Scientist: The target is a DUF4365 domain-containing protein from Gammaproteobacteria, or possibly one domain of it: MSNVRGQGGSLTSHSKELVSISYMFAICAQTGLNLTEPKLDNDGVDVTLRGKGYKSYAWSKPKLDIQLKCTRFKRSNINFKSSTLSFQLKKENYNELIDLDYPSILIVHTVPTNQADWIKLTNHSIGLRYNCYWYSLMGEAELSKGSRTLKIPLSQRLTPEAAMWLMEQVASKKPIQNTGGVYV

The starting minibinder is: MEYELILDRIKDEKDEMINVQAIREKDGRKYFISGIIYKDDDGEKVFHLINETVQENGKAYFMFTNKTIPVKDEEELKKIIDEALKKFEEKVEQ

Folding the sequences together gives this model.
């Protein structure tokens, strides 16, 4: 229902982009990474994560393209036996992420169903609900039709440490592999 | 032992889930436990432990865990977390 509006009048679908971009900026603020001007798309937001000061790496100023999607955190999308989140990705978006030579990943930001719950405000802090999860399709076969349901590990949460690890992979000219949250 | 326990409820019309994070600082390291409390198909409340991480000097080192543990109440949750942190800290210090 893309015609639902928040109290301030904006469509909730547009507001999802704002809250997810805010998450990414918070990660950048804590890590010292930078984020390009977001490019709004029909299906979400395209951003590029940029690093500096990787002088001892093969790529001293790594860049990582991100397709940023926002979805509700629902029990029906969680498989607790495999510890994964199901997310359906359209062919066009999928096929942009499979390139081995151009670093890019998917990030899925999960939010509460009720827009009023997107922010958790305490006496001393502001929180964005809930988590972003990253996922790599580098090296996968191209899709010819439709979409693919991805099983994104819940352990691949986008934290400041995960962002730094991802940029180290890019700086080292290594393909990003789904680690299940294990970072070395 | 000392750690910060953060519980944040996830409401669905049929189900209530709880995001769980435990954060412990010791000897220049930050240890994190992350998981979700939910009701399984039999209606039993369980804690799904997703992973355990440790941060030191801006780098993260970790042990992956994918375990599901019965938990009746917050007291039991704290015992589970206490044991998990203890074991994780011992492994990191080796």
């Amino acid at each position: 229902m893309s015609n639902v509006r928040g109290q301030g009048g904006s469509l909730t679908s547009h507001s999802k982009e704002l809250v997810s971009i805010s998450y990414m900026f918070a990660i950048c603020a804590q890590t010292g990474l930078n984020l390009t001007e977001p490019k709004l798309d029909n299906d979400g937001v395209d951003v590029t994560l940029r690093g500096k000061g990787y002088k001892s790496y093969a790529w001293s100023k790594p860049k990582l393209d991100i397709q940023l999607k926002c979805t509700r955190f629902k029990r029906s999308n969680i498989n607790f036996k495999s510890s994964t989140l199901s997310f359906q990705l359209k062919k066009e978006n999928y096929n942009e992420l499979i390139d081995l030579d151009y670093p890019s990943i998917l990030i899925v930001h999960t939010v509460p169903t009720n827009q009023a719950d997107w922010i958790k405000l305490t006496n001393h802090s502001i929180g964005l609900r809930y988590n972003c999860y990253w996922y790599s399709l580098m090296g996968e076969a191209e899709l010819s039709k439709g979409s693919r349901t991805l099983k994104i590990p819940l352990s691949q949460r986008l934290t400041p440490e995960a962002a730094m690890w991802l940029m180290e992979q890019v700086a080292s000219k290594k393909p990003i592999q789904n680690t299940g949250g294990v970072y070395v | 032992m000392e750690y910060e326990l953060i519980l944040d409820r996830i409401k669905d019309e049929k189900d209530e889930m709880i995001n769980v994070q435990a954060i412990r600082e010791k000897d220049g390291r930050k240890y994190f436990i992350s998981g979700i409390i939910y009701k399984d198909d039999d209606g039993e409340k369980v804690f799904h432990l997703i992973n355990e991480t440790v941060q030191e000097n801006g780098k993260a080192y970790f042990m992956f865990t994918n375990k599901t543990i019965p938990v009746k109440d917050e007291e039991e949750l704290k015992k589970i977390i206490d044991e998990a942190l203890k074991k994780f800290e011992e492994k990191v210090e080796q």

Where do they meet?

Colleague: Mostly on the target's loops and strands. The site offers aromatic rings at Phe73, Phe80 and Tyr130, positive charges at Arg75, Lys120 and Arg129, a patch at Leu154 and Ser155, and the tail around Tyr183. Any residue we mention numbered below 70 is the binder's, and the rest are the target's. The structures and the changes in binding all come from computation, not measurement.

Scientist: Take Asp8Glu with Met63Gly. Asp8, on the binder's first strand, forms salt bridges with the target's Lys120 and Arg129, while Met63, in a loop, has no lasting contact. What happens?

Colleague: The predicted effect is positive, and this becomes the running best. Glu8 keeps the Arg129 bridge and rests against Tyr130, while Gly63 makes no steady contact. The longer acid may fit better, or glycine may relax the loop, but the two effects can't be separated.

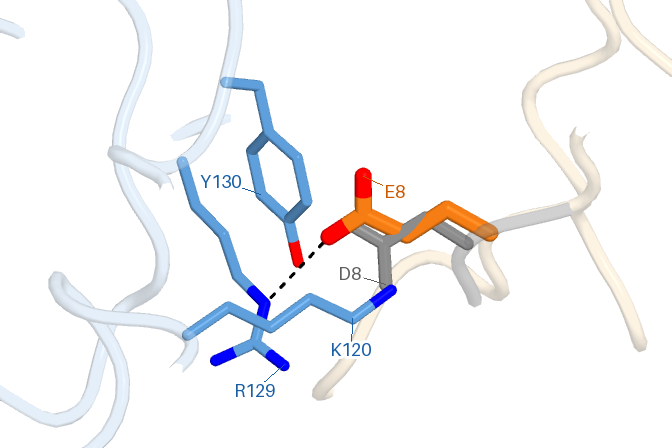
Asp8Glu beside Lys120, Arg129 and Tyr130, with the old side chain gray, the new one orange and target residues blue. Here and below, any dashes link polar atoms that lie close in one sampled model; the description keeps to bonds found in a majority of the models.

Scientist: What about Phe64Pro? That loop phenylalanine lies against the target's Ser155.

Colleague: It is predicted to bind better, so the proline is carried forward. Pro64 has no steady contact here, though the binder's Lys11 gains a salt bridge to Asp117. Proline restricts the backbone and may hold the loop in a useful shape.

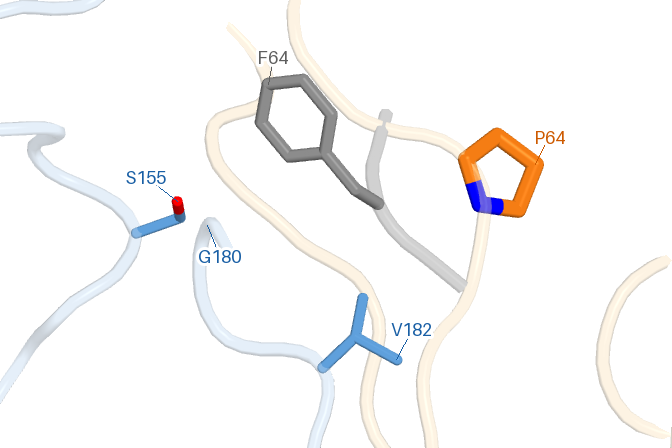
Phe64Pro with the target's Ser155, Gly180 and Val182.

Scientist: And Glu13Gln with Met17Asp, both in a loop? Glu13 hydrogen-bonds to the backbone of Arg75, and Met17 nestles against Phe73, Arg75 and Phe80.

Colleague: The pair is expected to reduce affinity greatly. Gln13 loses the hydrogen bond, and Asp17 forms a salt bridge with Arg75 but leaves both rings. An exposed ion pair is probably a poor substitute for hydrophobic packing, although either mutation could be responsible.

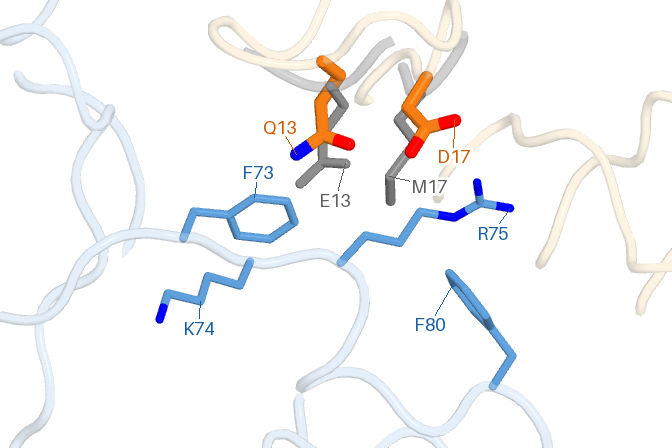
Met17Asp and Glu13Gln near the target's Phe73, Arg75 and Phe80.

Scientist: How about Ile10Val with Glu13Asp? Ile10, in that same loop, sits against Phe73 and Tyr130, and Glu13 has its bond to Arg75.

Colleague: The predicted effect is neutral, and the running best stays. Val10 still reaches both rings, while Asp13 only grazes Arg75. A smaller hydrophobic residue seems adequate at 10, and the bond from 13 looks dispensable.

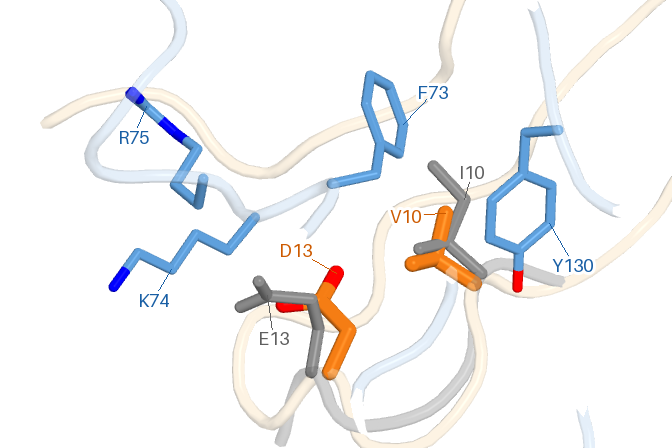
Ile10Val and Glu13Asp near the target's Phe73, Arg75 and Tyr130.

Scientist: What does Phe62Gly do? This loop ring leans on the target's Val182.

Colleague: It is predicted to bind about equally well and isn't adopted. Gly62 hardly reaches Val182, which suggests the ring contributes little despite its size.

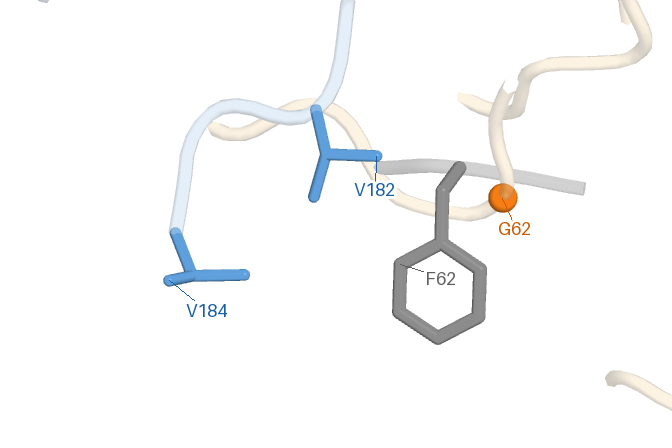
Phe62Gly beside the target's Val182 and Val184.

Scientist: Consider Ile50Phe with Gln55Arg, on the fourth strand. Ile50 covers Leu154 and Ser155, and Gln55 hydrogen-bonds to Glu161.

Colleague: Expected affinity is essentially unchanged, so neither is kept. Phe50 covers the same patch, and Arg55 forms a salt bridge with Glu161. Each may simply replace one interaction with a comparable one.

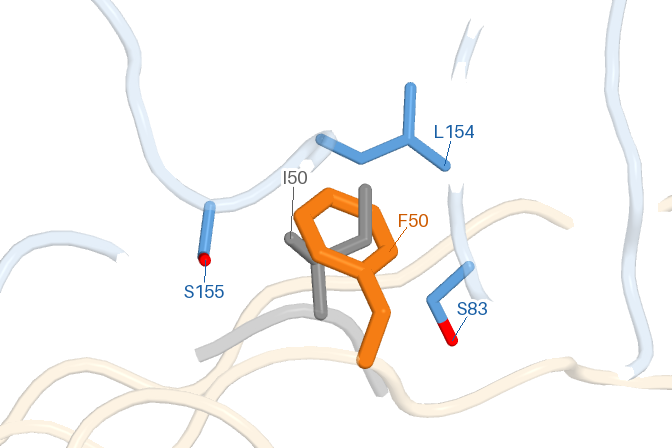
Ile50Phe against the target's Ser83, Leu154 and Ser155.

Scientist: And Lys39Glu? Lys39, on the third strand, hydrogen-bonds through its backbone to the target's Arg75.

Colleague: That variant is predicted to bind worse. An acid near arginine sounds attractive, but Glu39 loses the backbone bond and makes only slight contact. Reversing the charge may shift the local backbone.

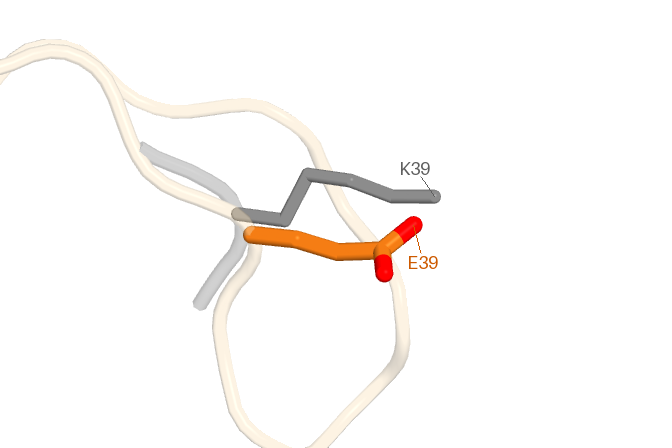
Lys39Glu, with no target residue close enough to be drawn.

Scientist: On that same strand, what about Ser34Asp with Tyr38Pro? Ser34 just brushes Arg157, and Tyr38 rests on Arg75 and Phe80.

Colleague: The predicted effect is strongly negative. Asp34 gains a salt bridge with Arg157, but Pro38 retains only Phe80, and the binder's Ile10 leaves Phe73. Proline is the likelier culprit, since it removes a broad ring and lacks the backbone NH that strands use for pairing.

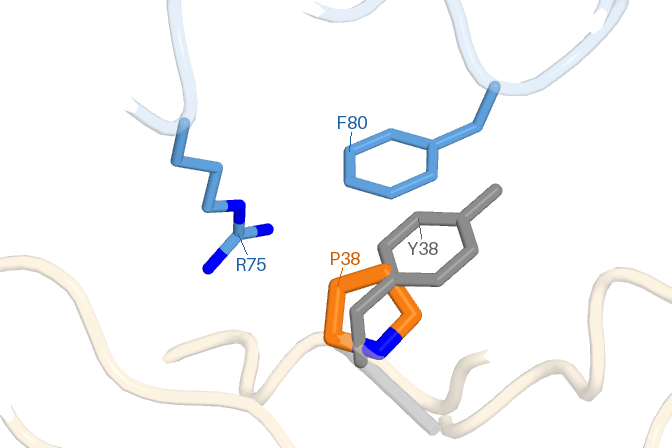
Tyr38Pro beside the target's Arg75 and Phe80.

Scientist: How does Glu8Leu with Ile50Val fare? Glu8 pairs with Arg129, and Ile50 lies on Leu154 and Ser155.

Colleague: It is predicted to bind far worse. Val50 keeps both partners, whereas Leu8 scarcely meets Lys120, Arg129 or Tyr130. Removing the acid from a basic patch is the plainest explanation, though the smaller valine may also cost something.

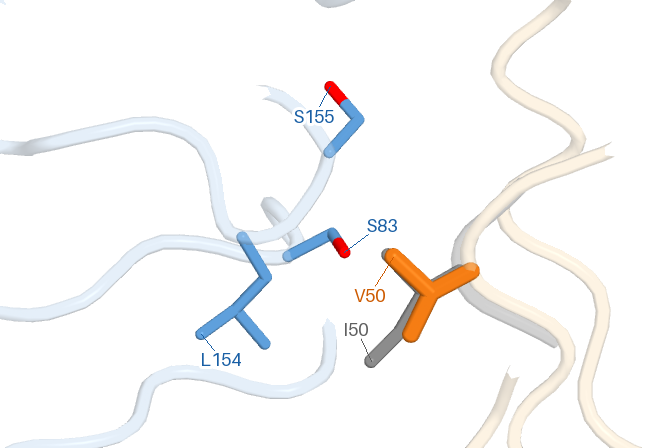
Ile50Val against the target's Ser83, Leu154 and Ser155.

Scientist: What about Asn19Gln with Ala60Thr? Asn19, on the second strand, hardly reaches Tyr130, and Ala60, on the fifth, touches Glu161.

Colleague: Together they are expected to enhance affinity, and both join the running best. Gln19 hydrogen-bonds to Asn131. Thr60 lies against Tyr183, and their backbones share a hydrogen bond. Glutamine's extra reach and threonine's preference for strands could both help.

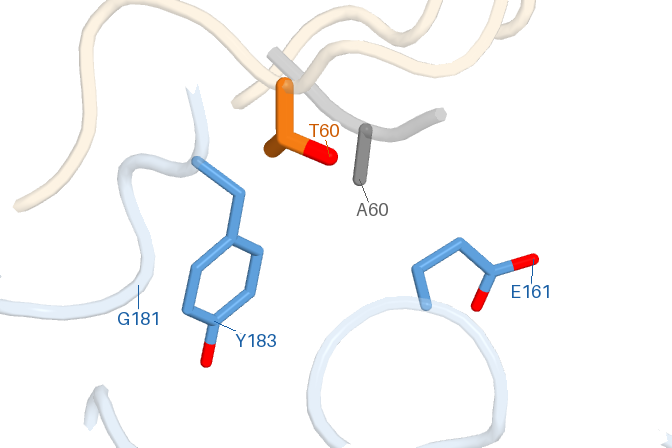
Ala60Thr with the target's Glu161, Gly181 and Tyr183.

Scientist: Then Arg9Phe with Gln19Leu? Arg9, on the first strand, skims Tyr130, and Gln19 has that bond to Asn131.

Colleague: The predicted effect is neutral, so the running best stands. Phe9 finds no stable partner, while Leu19 settles against Phe73 and Tyr130. Hydrophobic contact may compensate for the lost hydrogen bond.

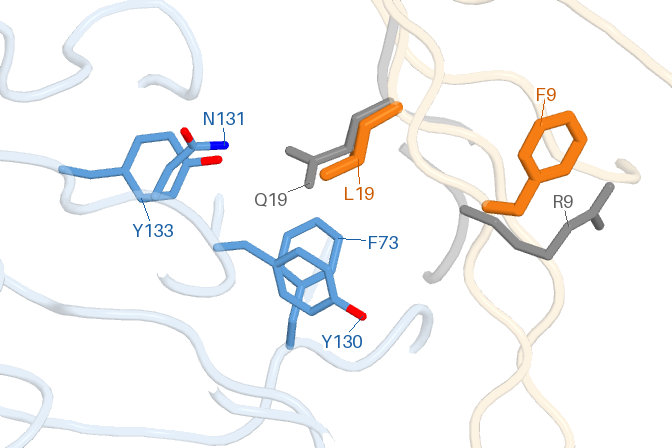
Gln19Leu and Arg9Phe near the target's Phe73, Tyr130 and Asn131.

Scientist: And two loop mutations, Asp12Glu with Asp41Leu? Asp12 hydrogen-bonds to the backbone of Thr113 and sits near the like-charged Asp117. Asp41 forms a salt bridge with Arg75.

Colleague: They are expected to reduce affinity. Glu12 keeps its backbone bond and adds another to Thr113, but Leu41 has little contact with Arg75. The lost charge pair is a plausible cause, though it isn't tested alone.

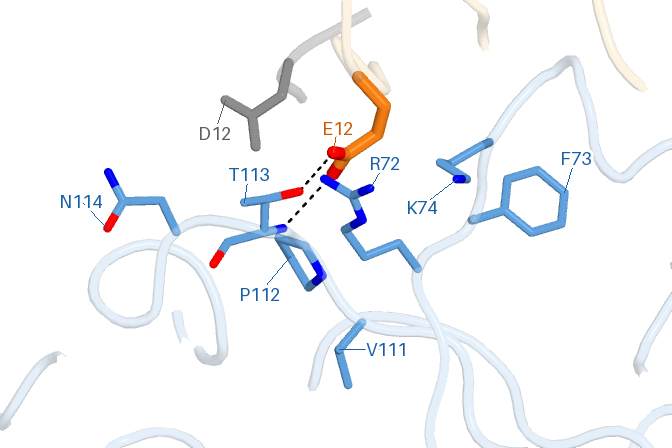
Asp12Glu near the target's Pro112, Thr113 and Asn114.

Scientist: What happens with Gln19Glu and Ile50Glu? Gln19 bonds to Asn131, and Ile50 covers Leu154 and Ser155.

Colleague: The predicted effect is heavily negative. The binder can't be placed reliably, so there are no new contacts to describe. Burying charge beside Leu154 or near the target's aromatic rings could be costly, since both acids would have to shed water.

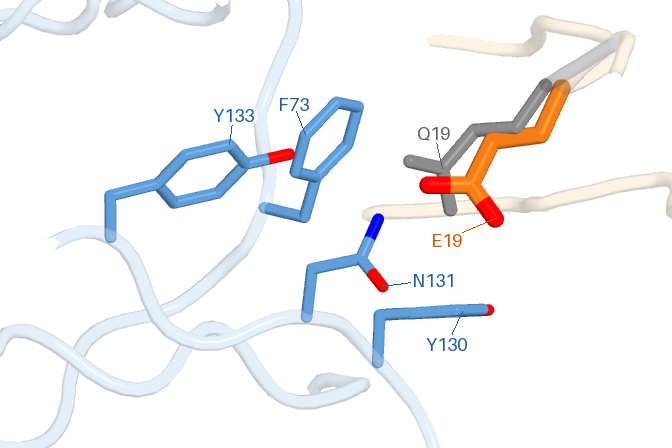
Gln19Glu laid onto the earlier design's pose, near the target's Phe73, Tyr130 and Asn131.

Scientist: How about Glu13Arg with Ile50Leu? Glu13 now touches Lys74 as well as bonding to Arg75, and Ile50 has its usual patch.

Colleague: This variant is predicted to bind much worse. Arg13 has no lasting contact, and Leu50 keeps Leu154 but trades Ser155 for Ser83. The target's Lys74 and Arg75 may repel the arginine, and leucine's different branching may also matter.

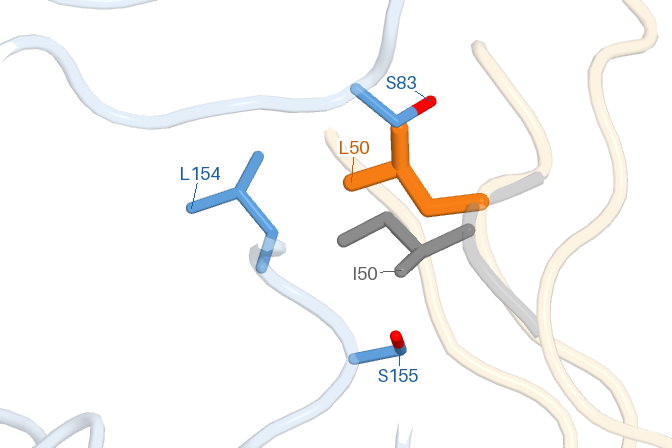
Ile50Leu beside the target's Ser83, Leu154 and Ser155.

Scientist: And Phe62Ile with Gly63Ser? In the running best, both only graze Val182, and Gly63 also brushes Gly180.

Colleague: The predicted effect is negative. Ile62 gains contact with Gly181 and Val182, while Ser63 makes none that lasts, and the binder's Lys59 leaves Val184. The loop may need a backbone shape that glycine at 63 adopts more easily.

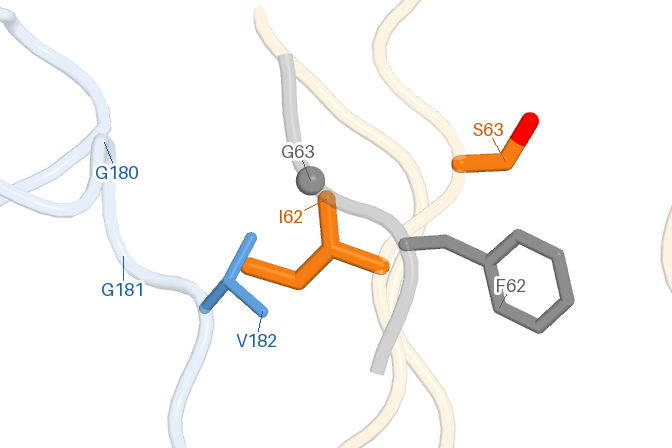
Phe62Ile and Gly63Ser near the target's Gly180, Gly181 and Val182.

Scientist: What about Ile10Trp with Ile50Pro? Ile10 lies against Phe73 and Tyr130, and Ile50 against Leu154 and Ser155.

Colleague: Expect a large reduction in affinity. Trp10 still meets both rings, but Pro50 leaves its patch and merely skims Ser83. Proline probably disturbs the strand, although crowding by tryptophan can't be excluded.

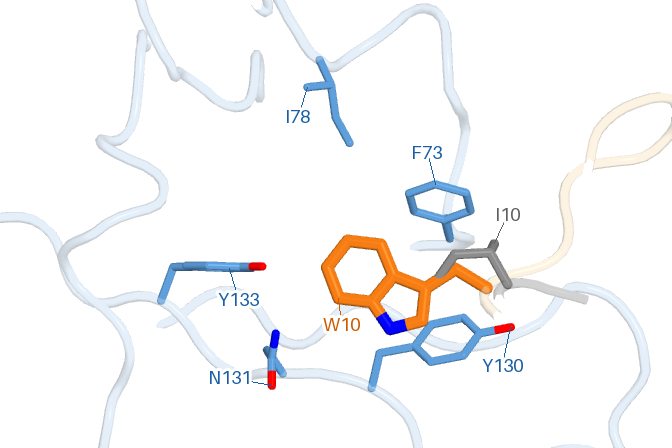
Ile10Trp near the target's Phe73, Tyr130 and Asn131.

Scientist: Consider Gln19Asp with Gln55Phe. Gln19 bonds to Asn131, and Gln55 rests against Glu161.

Colleague: The pair is predicted to bind far worse. Asp19 loses the hydrogen bond, while Phe55 stays against Glu161. Since leucine is tolerated at 19, charge may matter more than the missing bond, but a nonpolar ring beside Glu161 could hurt too.

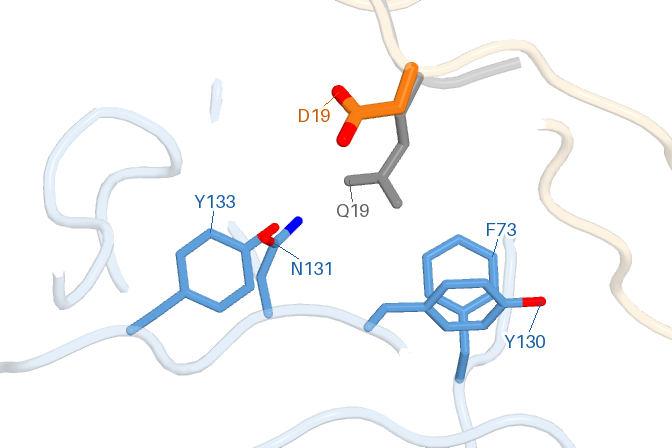
Gln19Asp near the target's Phe73, Tyr130 and Asn131.

Scientist: And Lys11Gln? This loop lysine touches Asp117 and the like-charged Arg129, and its backbone hydrogen-bonds to Tyr130.

Colleague: Predicted binding is about the same, and the mutation isn't kept. Gln11 preserves both contacts and the backbone bond. Relief from repulsion by Arg129 may offset any lost attraction to Asp117.

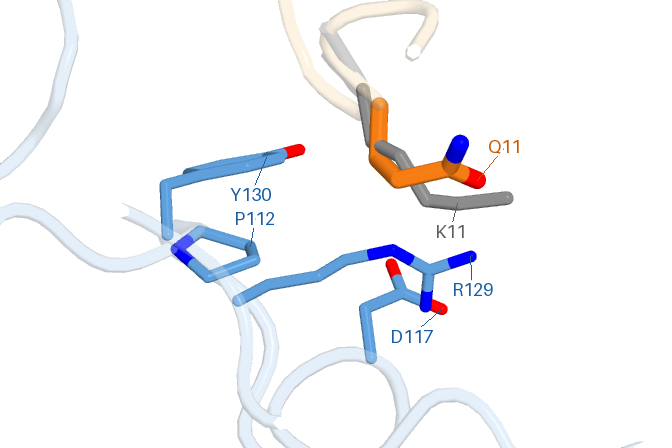
Lys11Gln with the target's Asp117, Arg129 and Tyr130.

Scientist: Which design comes out best overall?

Colleague: The one carrying Asp8Glu, Asn19Gln, Ala60Thr, Met63Gly and Phe64Pro. It is predicted to bind far better than the start, with a confidently modelled interface. Its sequence is: MEYELILERIKDEKDEMIQVQAIREKDGRKYFISGIIYKDDDGEKVFHLINETVQENGKTYFGPTNKTIPVKDEEELKKIIDEALKKFEEKVEQ

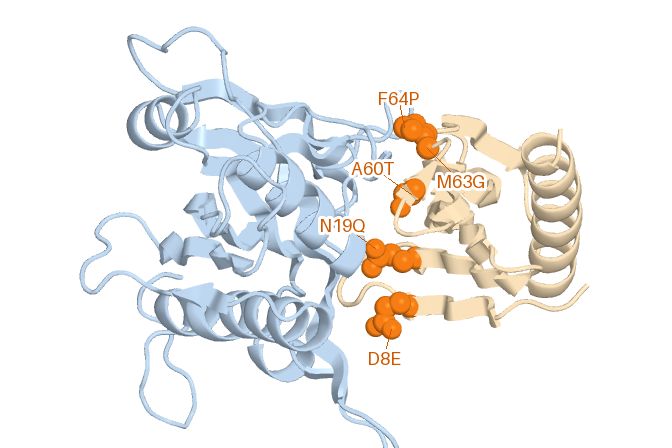
The final complex, with the target pale blue, the binder pale orange and side chains that differ from the start as orange spheres.

Scientist: So what does this target want from a binder?

Colleague: The predictions favor hydrophobic cover for the target's Phe73, Phe80 and Tyr130, supplied by the binder's Ile10, Met17, Ile36 and Tyr38. At 50 they favor isoleucine against Leu154 and Ser155, with phenylalanine apparently acceptable. Acids suit position 8, facing Lys120 and Arg129, and position 41, facing Arg75. Position 19 seems to want an uncharged side chain, either glutamine to reach Asn131 or leucine to meet the rings.

Backbone fit appears to matter too. The predictions favor keeping Lys39 with its bond to Arg75, threonine at 60 alongside Tyr183, and glycine and proline at 63 and 64. The side chains at 11 and 62 look less demanding.

They argue against proline at strand positions 38 and 50, acids at 17, 19, 39 and 50, and arginine at 13. Most of those come from paired mutations, so the individual blame is uncertain. A new salt bridge never brings a predicted gain here when it comes with the loss of hydrophobic packing at 17 or 38.